# Antibody variants against a group 1 truncated hemoglobin

A helical tyrosine stands out at this site on the group 1 truncated hemoglobin from Pseudomonadota: in the starting complex, hydrophobic side chains from both domains of an antibody Fv gather around it. All structures and outcomes here are computed, not measured, and real binding may differ.

Target sequence: MTDKTLYERLGGAYAIATAADYLIDRLHTNATINNLNPKVKDFHSAQYKAGYKFMVTAWCIEATGGPKCYPGRDMFESHKHLSLTDYEFDVTAHEIRNTLYQLGVPPQEISEFMDIIERYRGKVLSRV

Starting Fv: VH: QVQLVQSGAEVKKPGSSVKVSCKASGGTFSNYAVSWVRQAPGQGLEYLGWILPIHDITKYNEKFKGRVTITADKSTSTAYMELSSLRSEDTAVYYCARDDFPSYTNEILQYWGQGTMVTVSS VL: DVVMTQSPLSLPVTLGQPASISCRSSQSQRGLFQLLFLYWFQQRPGQSPRRLIYKASERDSGVPDRFSGSGSGTDFTLKISRVEAEDVGVYYCMQFHNDQLTFGQGTKLEIK

Backbone model:
């Protein structure tokens, strides 16, 4: 165990914001998700992009042990209307992993972050 | 176009405090980081701290431990830097600067204020 | 803590000749982060600083193409291909690392 939070080991608020910026750009152009889920595709419009980057950044800061700054609804409430599938979750999870890898995040921190993401599968897919 | 307008020059005695304001126009204030950087006469740039109002996060340079306080007022689009227990070596031009949200693409310190001269003399 | 070391600190240059300023960080970030958080600033006499380069090599809007940034890891370089009179000023590198900003000491560019 380390004395540093995952938030600190990822490089703090600006590093996480950079990762979220790259991730959201990947997700907005992911043909697999957009072709399979019209509700997700509608949300991937330019008008929602800035707000989405802000919310993802705030969530990631908090989820990794940073400041309590996430102002949105929990993962169940914010995703229940999307009718997401395991496959869509998996595609999204792969994009997250690939973004962190592209940015040079070490394997241990990637694995820890993906473990956090996996804990939210049930809520994101409305399985509570 | 983003503009940052800072409060006017100040002359202070040692041991007092100064509070410099930085009013932003253009863009959405709460989405931007506002950083504070100072420059003593003939010296280089020195970071003091920053605030990101939309996430309510602040960070400070440890050199100033307990002497610097950075705040923001979203309703007036204004950031503030307060430096307490002033010493003569705190004489400097104090700058605010910010990035252009929503890009979050490392555009830190893209826009700078005009600077505020703070003179600390007995 | 991060230390940014610039060389040279004083750079007299003949008009029209190239100039090169190096910057070394005491700590590197991994992967793309080493490039994403490295910046160059210009401060002309009597003016506020102006950002020239972000992401180690990307020019800001309105920055002439005679300015270029390069480097990786801990070693970075700002080059001016042909110095003009308007380029007089002090140049700073800066690294944003673990939410901390660290400036180099500055390089004073003068026309000789």
């Amino acid at each position: 165990m380390t004395d540093k939070t995952l938030y600190e080991r990822l490089g703090g608020a600006y590093a996480i914001a950079t990762a979220a910026d790259y991730l959201i750009d990947r997700l907005h152009t992911n043909a697999t998700i957009n072709n399979l889920n019209p509700k997700v595709k509608d949300f991937h419009s330019a008008q929602y992009k800035a707000g989405y980057k802000f919310m993802v950044t705030a969530w990631c800061i908090e989820a990794t042990g940073g400041p309590k700054c996430y102002p949105g609804r929990d993962m169940f409430e914010s995703h229940k209307h999307l009718s997401l599938t395991d496959y869509e979750f998996d595609v999204t999870a792969h994009e997250i992993r690939n973004t962190l890898y592209q940015l040079g995040v070490p394997p241990q921190e990637i694995s820890e972050f993906m473990d956090i993401i996996e804990r939210y599968r049930g809520k994101v897919l409305s399985r509570v | 176009q983003v503009q940052l307008v800072q409060s006017g020059a100040e002359v202070k005695k040692p041991g007092s405090s100064v509070k410099v304001s930085c009013k932003a126009s253009g863009g959405t204030f709460s989405n931007y980081a506002v950083s504070w950087v100072r420059q003593a006469p003939g010296q280089g740039l020195e970071y003091l701290g920053w605030i990101l109002p939309i996430h309510d996060i602040t960070k400070y340079n440890e050199k100033f431990k307990g002497r610097v306080t950075i705040t923001a007022d979203k309703s007036t689009s204004t950031a503030y830097m307060e430096l307490s227990s002033l010493r003569s070596e705190d004489t400097a031009v104090y700058y605010c600067a910010r990035d252009d949200f929503p890009s979050y693409t490392n555009e830190i310190l893209q826009y700078w204020g005009q600077g505020t001269m703070v003179t600390v003399s007995s | 803590d991060v230390v940014m070391t610039q060389s040279p600190l004083s750079l007299p240059v003949t008009l029209g000749q190239p100039a090169s300023i190096s910057c070394r960080s005491s700590q590197s970030q991994r992967g793309l982060f080493q490039l994403l958080f490295l910046y160059w600033f210009q401060q002309r006499p009597g003016q506020s600083p102006r950002r020239l380069i972000y992401k180690a090599s990307e020019r800001d809007s309105g920055v002439p193409d005679r300015f270029s940034g390069s480097g990786s890891g801990t070693d970075f370089t700002l080059k001016i291909s042909r110095v003009e009179a308007e380029d007089v000023g002090v140049y700073y590198c800066m690294q944003f690392h673990n939410d901390q900003l660290t400036f180099g000491q500055g390089t004073k560019l003068e026309i000789k």

Numbering runs sequentially along each chain. Antibody residues are labelled VH or VL, and unlabelled residues belong to the target.

The tyrosine, Y14, initially meets VH W50, VH I108, VL F37 and VL F96. To one side, CDR-H2 covers F54, P67 and C69. To the other, CDR-L1 lies across A15, T18, Y22 and L103. Each variant is made from, and compared with, the best design so far, called the parent.

## VL F96L and VL L101P

Both edits fall in CDR-L3, where VL F96 rests against Y14 and VL L101 makes no consistent contact with the target. The variant comes out ahead in the prediction, and both edits are kept.

The smaller leucine still reaches Y14, while the proline stays off the target. VL N98 now meets G11 and VL D99 presses against Y14, although VH H55 leaves A58. The loop may sit better as a whole, but neither edit can be credited alone.

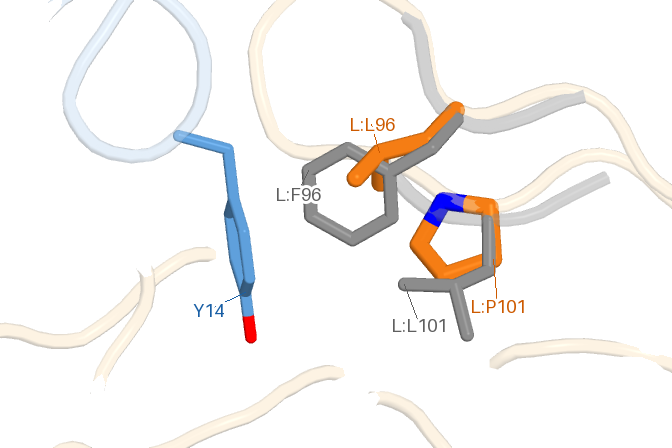
VL F96L and VL L101P with target Y14, showing old side chains in gray, new ones in orange and the target's residues in blue. In every panel, a dashed line is a polar contact in that particular model; a bond that most other predictions lack is treated as absent in the text.

## VH D99W and VH F101V

In the parent's CDR-H3, VH D99 hydrogen-bonds to Y14, and VH F101 has no persistent partner on the target. The prediction puts this variant ahead, making it the new parent.

The tryptophan only grazes Y14, but the valine and VH A33 both contact it, and the VH D100 backbone hydrogen-bonds to it. VH P102 gains A17, while VH I108 and VL D99 lose their packing against Y14. A rearrangement around the tyrosine seems to more than repay the lost aspartate bond.

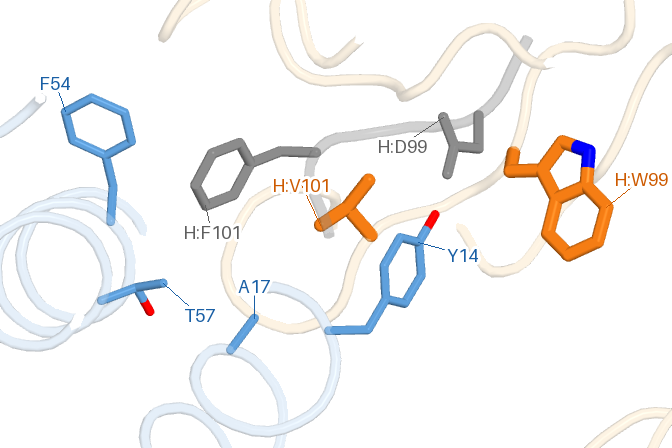
VH D99W and VH F101V with target Y14, A17, F54 and T57.

## VH P102F and VH Y104L

Further along CDR-H3, VH P102 lies against Y14, A17 and T18, and VH Y104 against F54 and T57. Replacing both leaves the design far behind in the prediction, so the parent stands.

The phenylalanine turns to F54 and T57, the leucine finds no lasting contact, and VH S103 loses its hold on A17. New VL hydrogen bonds to Y7, G12 and L103 do not compensate. The pair probably pulls CDR-H3 out of its fit along the Y14 helix.

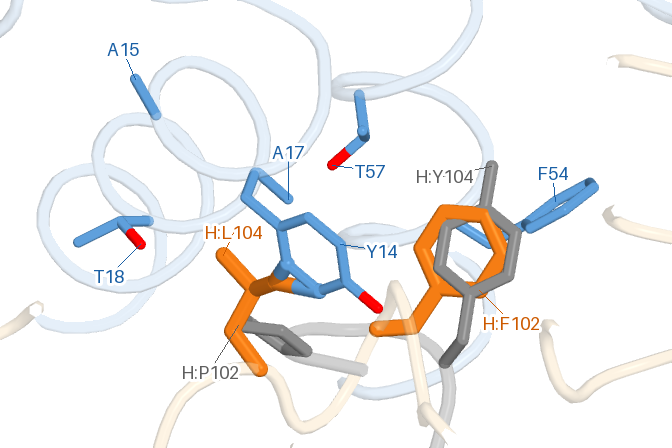
VH P102F and VH Y104L near target Y14, A17, T18, F54 and T57, with the parent overlaid on the new pose.

## VH H55F

This edit replaces a CDR-H2 histidine that touches F54 and C69. The variant comes out behind in the prediction and is dropped.

Phenylalanine keeps those contacts and adds T57, A58 and I61. However, VH Y104 loses F54, and VH S103 loses its hydrogen bond to the D21 backbone. The larger ring may compete with CDR-H3 for the same surface.

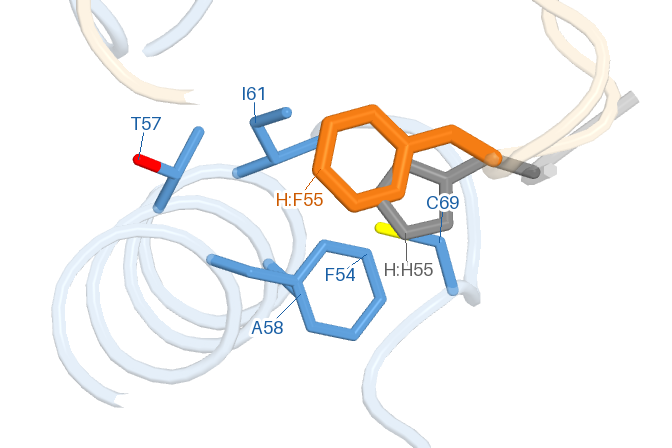
VH H55F with target F54, T57, A58, I61 and C69.

## VH S103V

VH S103, in CDR-H3, hydrogen-bonds to T57 and the backbones of A17 and D21, and sits against A17 and K53. With valine there, the design falls behind in the prediction, and serine stays.

Valine retains only the A17 packing, and neighbouring VH P102 loses T18. The likely cost is the hydroxyl, since a branched hydrocarbon side chain cannot serve the same polar partners.

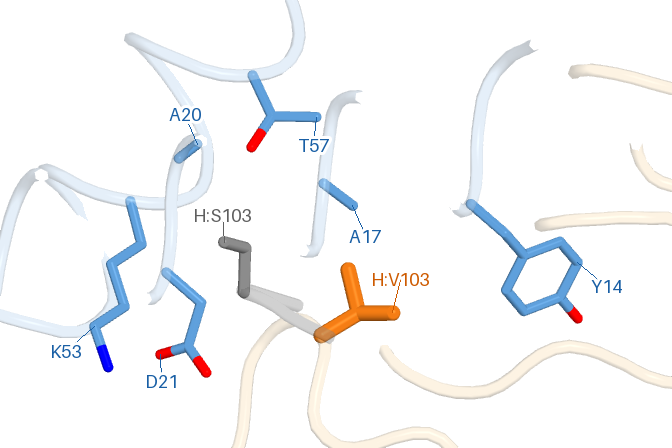
VH S103V with target A17, D21, K53 and T57.

## VH P102S and VL F33R

VH P102 covers Y14, A17 and T18, while VL F33 in CDR-L1 covers A15, T18 and L103. This pair comes out far behind in the prediction, and neither edit is kept.

The serine only brushes D21 and K53, and the VH D100 backbone bond to Y14 disappears. The arginine keeps L103 and bonds to the L10 backbone, but gives up A15 and T18. Both edits put polar groups on largely nonpolar surface, so either could be responsible.

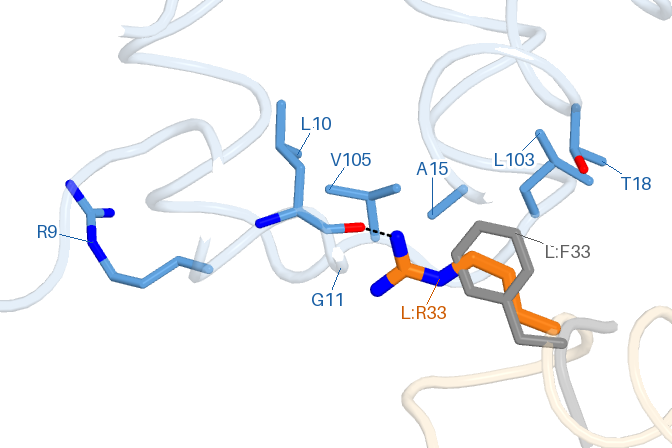
VL F33R with target L10, A15, T18 and L103.

## VH V101Y and VL R30Q

VH V101 contacts Y14, and VL R30 in CDR-L1 contacts P106. The prediction places the variant behind the parent, which is retained.

The new tyrosine meets A17 instead of Y14. VH A33 and the VH D100 backbone also let go of Y14, and VH P102 leaves T18. The glutamine keeps P106 and bonds to the R9 backbone, and VL gains further backbone partners at E8 and L103. The looser fit around Y14 may outweigh these peripheral bonds.

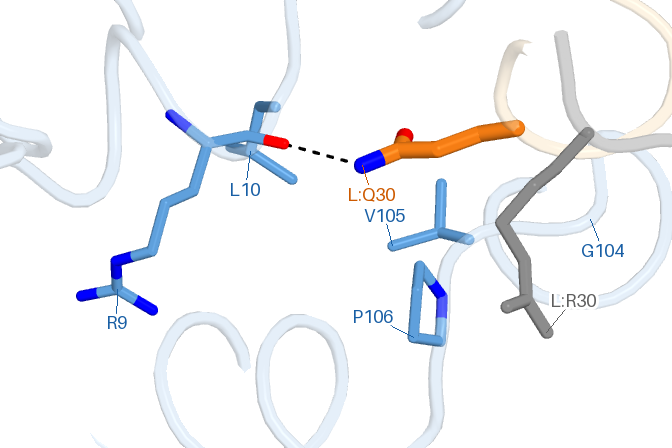
VL R30Q with target R9, L10 and P106.

## VH S103G and VL L36Y

These edits remove the serine that bonds to A17, D21 and T57 and enlarge a CDR-L1 leucine that touches Y22. The result trails in the prediction and is set aside.

Glycine makes only glancing contacts with D21, A50, K53 and F54, and the tyrosine trades Y22 for T18 and L103. Loss of the serine's hydrogen bonds would explain both this result and the valine one, though the VL edit may contribute.

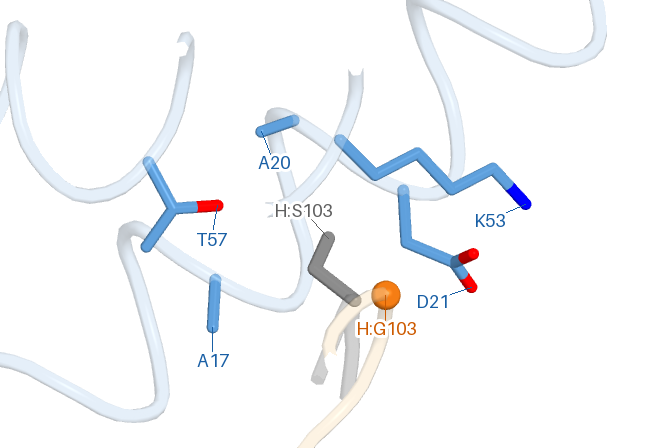
VH S103G with target A17, D21, K53 and T57.

## VH V101F

VH V101, which touches only Y14, returns to the starting phenylalanine, now in a loop carrying VH W99. The variant comes out ahead in the prediction and becomes the parent.

The ring spans A13, Y14 and A17. VH S103 shifts off A17 and lies against D21 instead of bonding to its backbone, and VH A33 leaves Y14. A broad nonpolar face probably covers the two small alanines better than valine can. This also suggests that the earlier paired gain owes more to VH D99W than to VH F101V.

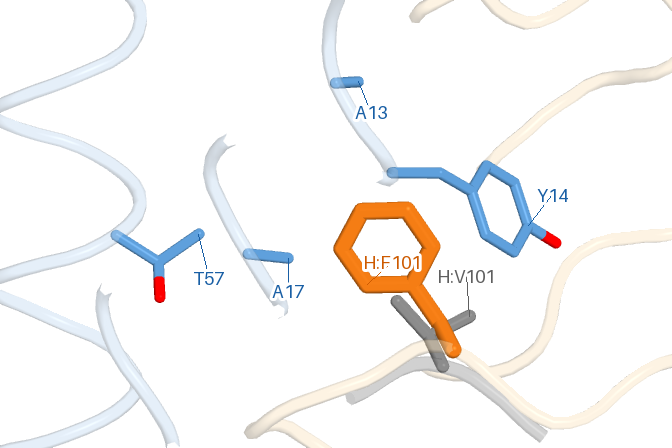
VH V101F with target A13, Y14, A17 and T57.

## VH P102M

Here the proline seated on Y14, A17 and T18 is changed alone. Methionine puts the design far behind in the prediction and is not kept.

It contacts A13 and Y14 but neither A17 nor T18. Both neighbours suffer: VH F101 loses A17, and VH S103 loses D21 and K53. Proline's compact ring and restricted backbone appear to position this whole stretch of CDR-H3.

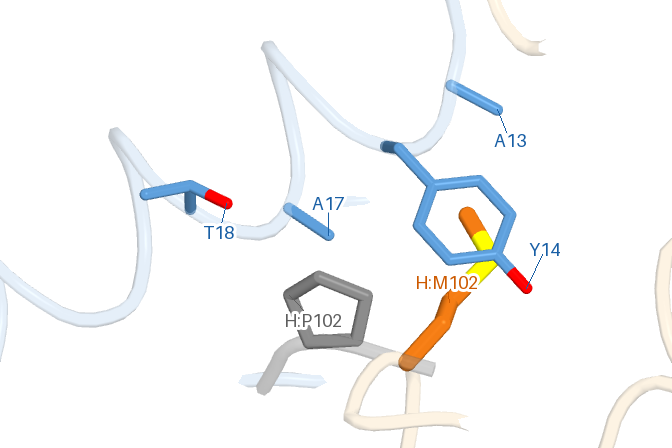
VH P102M with target A13, Y14, A17 and T18.

## VL F33L

Leucine replaces the CDR-L1 ring that rests on A15, T18 and L103. Variant and parent come out about level in the prediction, so the parent remains.

Leucine only skims the same residues, and VL N98 loses G11. Close aromatic packing seems dispensable here, at least when the replacement is hydrophobic.

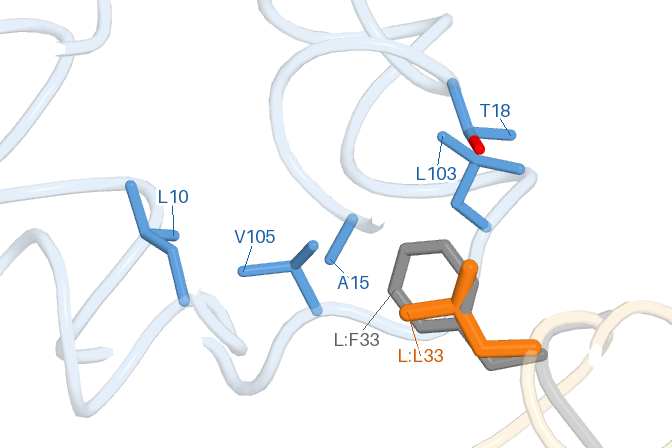
VL F33L with target A15, T18 and L103.

## VL D99V

In CDR-L3, VL D99 nestles against G12 and A13 and hydrogen-bonds to the backbones of A13 and Y14. The valine variant lands far behind in the prediction and is discarded.

It cannot be placed reliably on the target, so its contacts are unknown. The parent suggests a reason: A13 and Y14 begin a helix, where exposed backbone NH groups favor an acceptor such as aspartate. Valine cannot provide that cap.

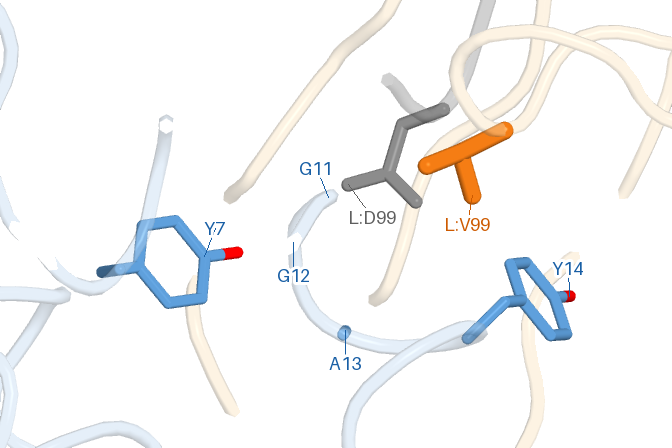
VL D99V with target G12, A13 and Y14.

## VH W99D and VL F33L

VH W99, in only faint contact with Y14, reverts to aspartate, while leucine again replaces VL F33 over A15, T18 and L103. In the prediction the combination comes out far behind, and the parent is unchanged.

The aspartate touches and hydrogen-bonds to Y14, and the leucine holds only T18. VH P102 abandons Y14, A17 and T18 for F54 and T57. Because VL F33L alone is about neutral, losing the tryptophan is the likelier cause, although the edits may interact. Its bulk may support the shape of the loop.

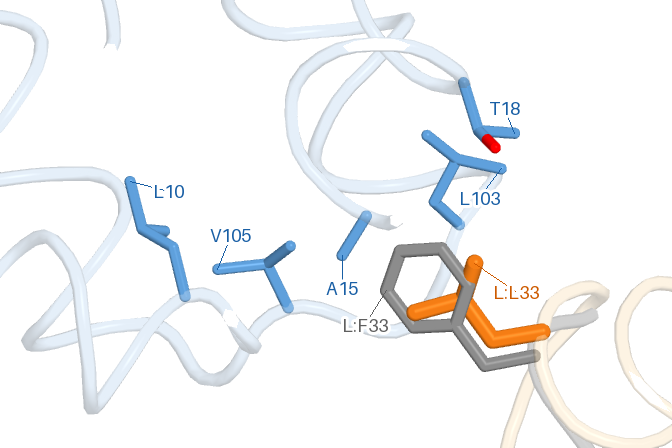
VL F33L in the paired variant, with target A15, T18 and L103.

## VL L32F

VL L32 in CDR-L1 leans on Q102 and L103. Phenylalanine comes out neither clearly ahead nor behind in the prediction, and leucine is retained.

The ring contacts only L103, and VL N98 loses G11. This edge of the site seems to accept extra bulk without rewarding it.

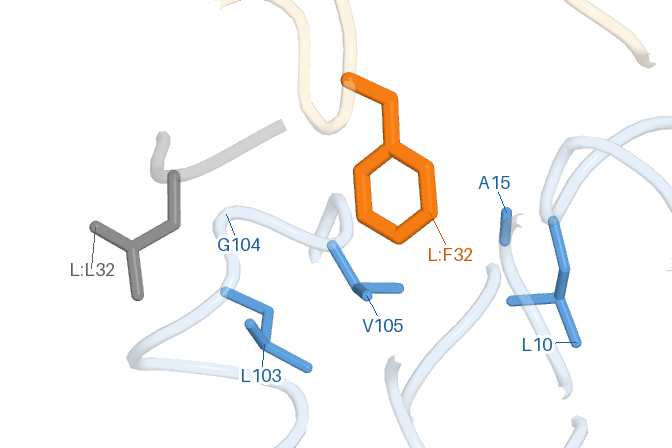
VL L32F near target L103, G104 and V105, with the parent overlaid on the new pose.

## VH F101P and VH P102D

Between them, VH F101 and VH P102 cover A13, Y14, A17 and T18. The prediction leaves this double replacement far behind, and it goes no further.

The new proline has no stable contact, and the aspartate just reaches D21. VH S103 loses D21, K53 and T57, while VH Y104, VH T105 and VH I108 move onto A17, T18 and Y14, respectively. The loop appears to slip out of register, so a proline one position earlier is no substitute in this pairing.

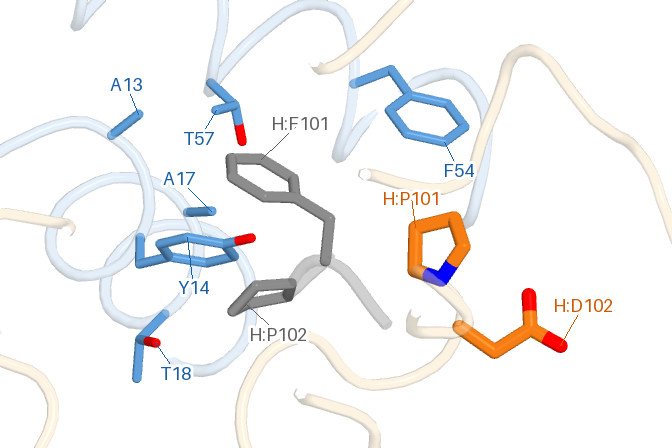
VH F101P and VH P102D with target A13, Y14, A17 and T18.

## VH A33V and VL G31E

VH A33 in CDR-H1 lightly touches Y14, as VL G31 in CDR-L1 does L103 and G104. The variant is roughly even with the parent in the prediction, and neither edit is adopted.

Valine makes fuller contact with Y14, the glutamate finds no regular partner, and VL L32 loses Q102. The edits may each be neutral or may cancel, and the contacts cannot say which.

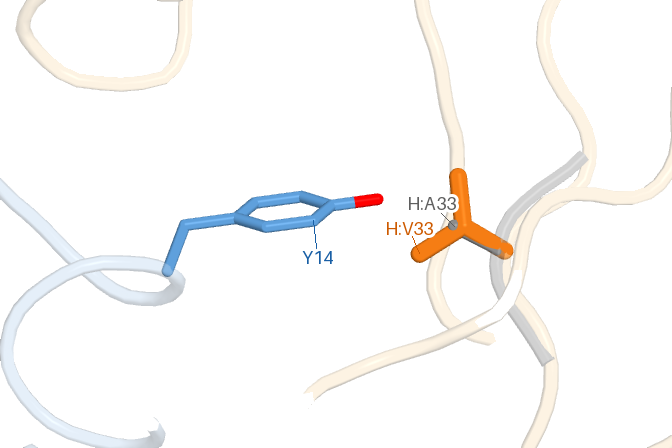
VH A33V with target Y14.

## The resulting Fv and what the target favors

The best design is the VH V101F variant, which comes out far ahead of the start in the prediction and has a confidently modelled interface. Its net edits are VH D99W, VL F96L and VL L101P.

Final Fv: VH: QVQLVQSGAEVKKPGSSVKVSCKASGGTFSNYAVSWVRQAPGQGLEYLGWILPIHDITKYNEKFKGRVTITADKSTSTAYMELSSLRSEDTAVYYCARWDFPSYTNEILQYWGQGTMVTVSS VL: DVVMTQSPLSLPVTLGQPASISCRSSQSQRGLFQLLFLYWFQQRPGQSPRRLIYKASERDSGVPDRFSGSGSGTDFTLKISRVEAEDVGVYYCMQLHNDQPTFGQGTKLEIK

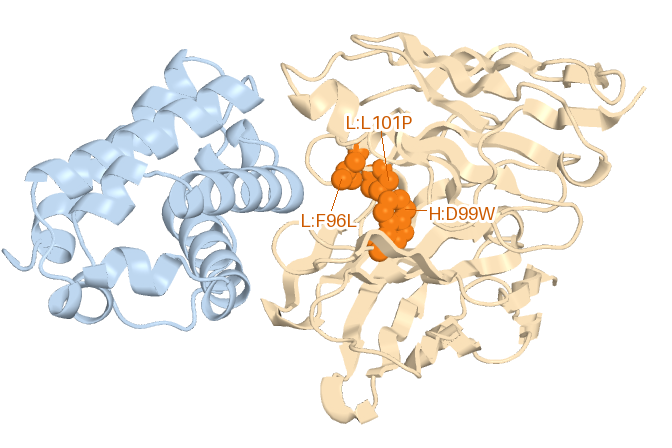
The whole final complex, with the target in pale blue, the Fv in pale orange and side chains that differ from the start as orange spheres.

The predictions favor a binder that encloses Y14 and follows the first turns of its helix. VH W50, VL F37 and VL L96 give the tyrosine hydrophobic neighbours, and the VH D100 backbone gives it a hydrogen bond. Along the helix, the preferred set is a nonpolar ring at VH 101, proline at VH 102 and a small hydroxyl side chain at VH 103 that can reach T57. Aspartate at VL 99 caps the helix, while tryptophan at VH 99 seems to help indirectly, through loop shape.

On the flanks, VH I54, VH H55 and VH Y104 share the surface around F54, and hydrophobic residues at VL 32 and VL 33 cover L103. Each of these two VL positions tolerates an exchange between leucine and phenylalanine when edited alone.

The predictions disfavor replacing the CDR-H3 proline, removing the hydrogen-bonding groups of VL D99 or VH S103, and enlarging VH H55 to phenylalanine. Extra contacts at the rim bring no net predicted gain in variants that disturb the fit of CDR-H3.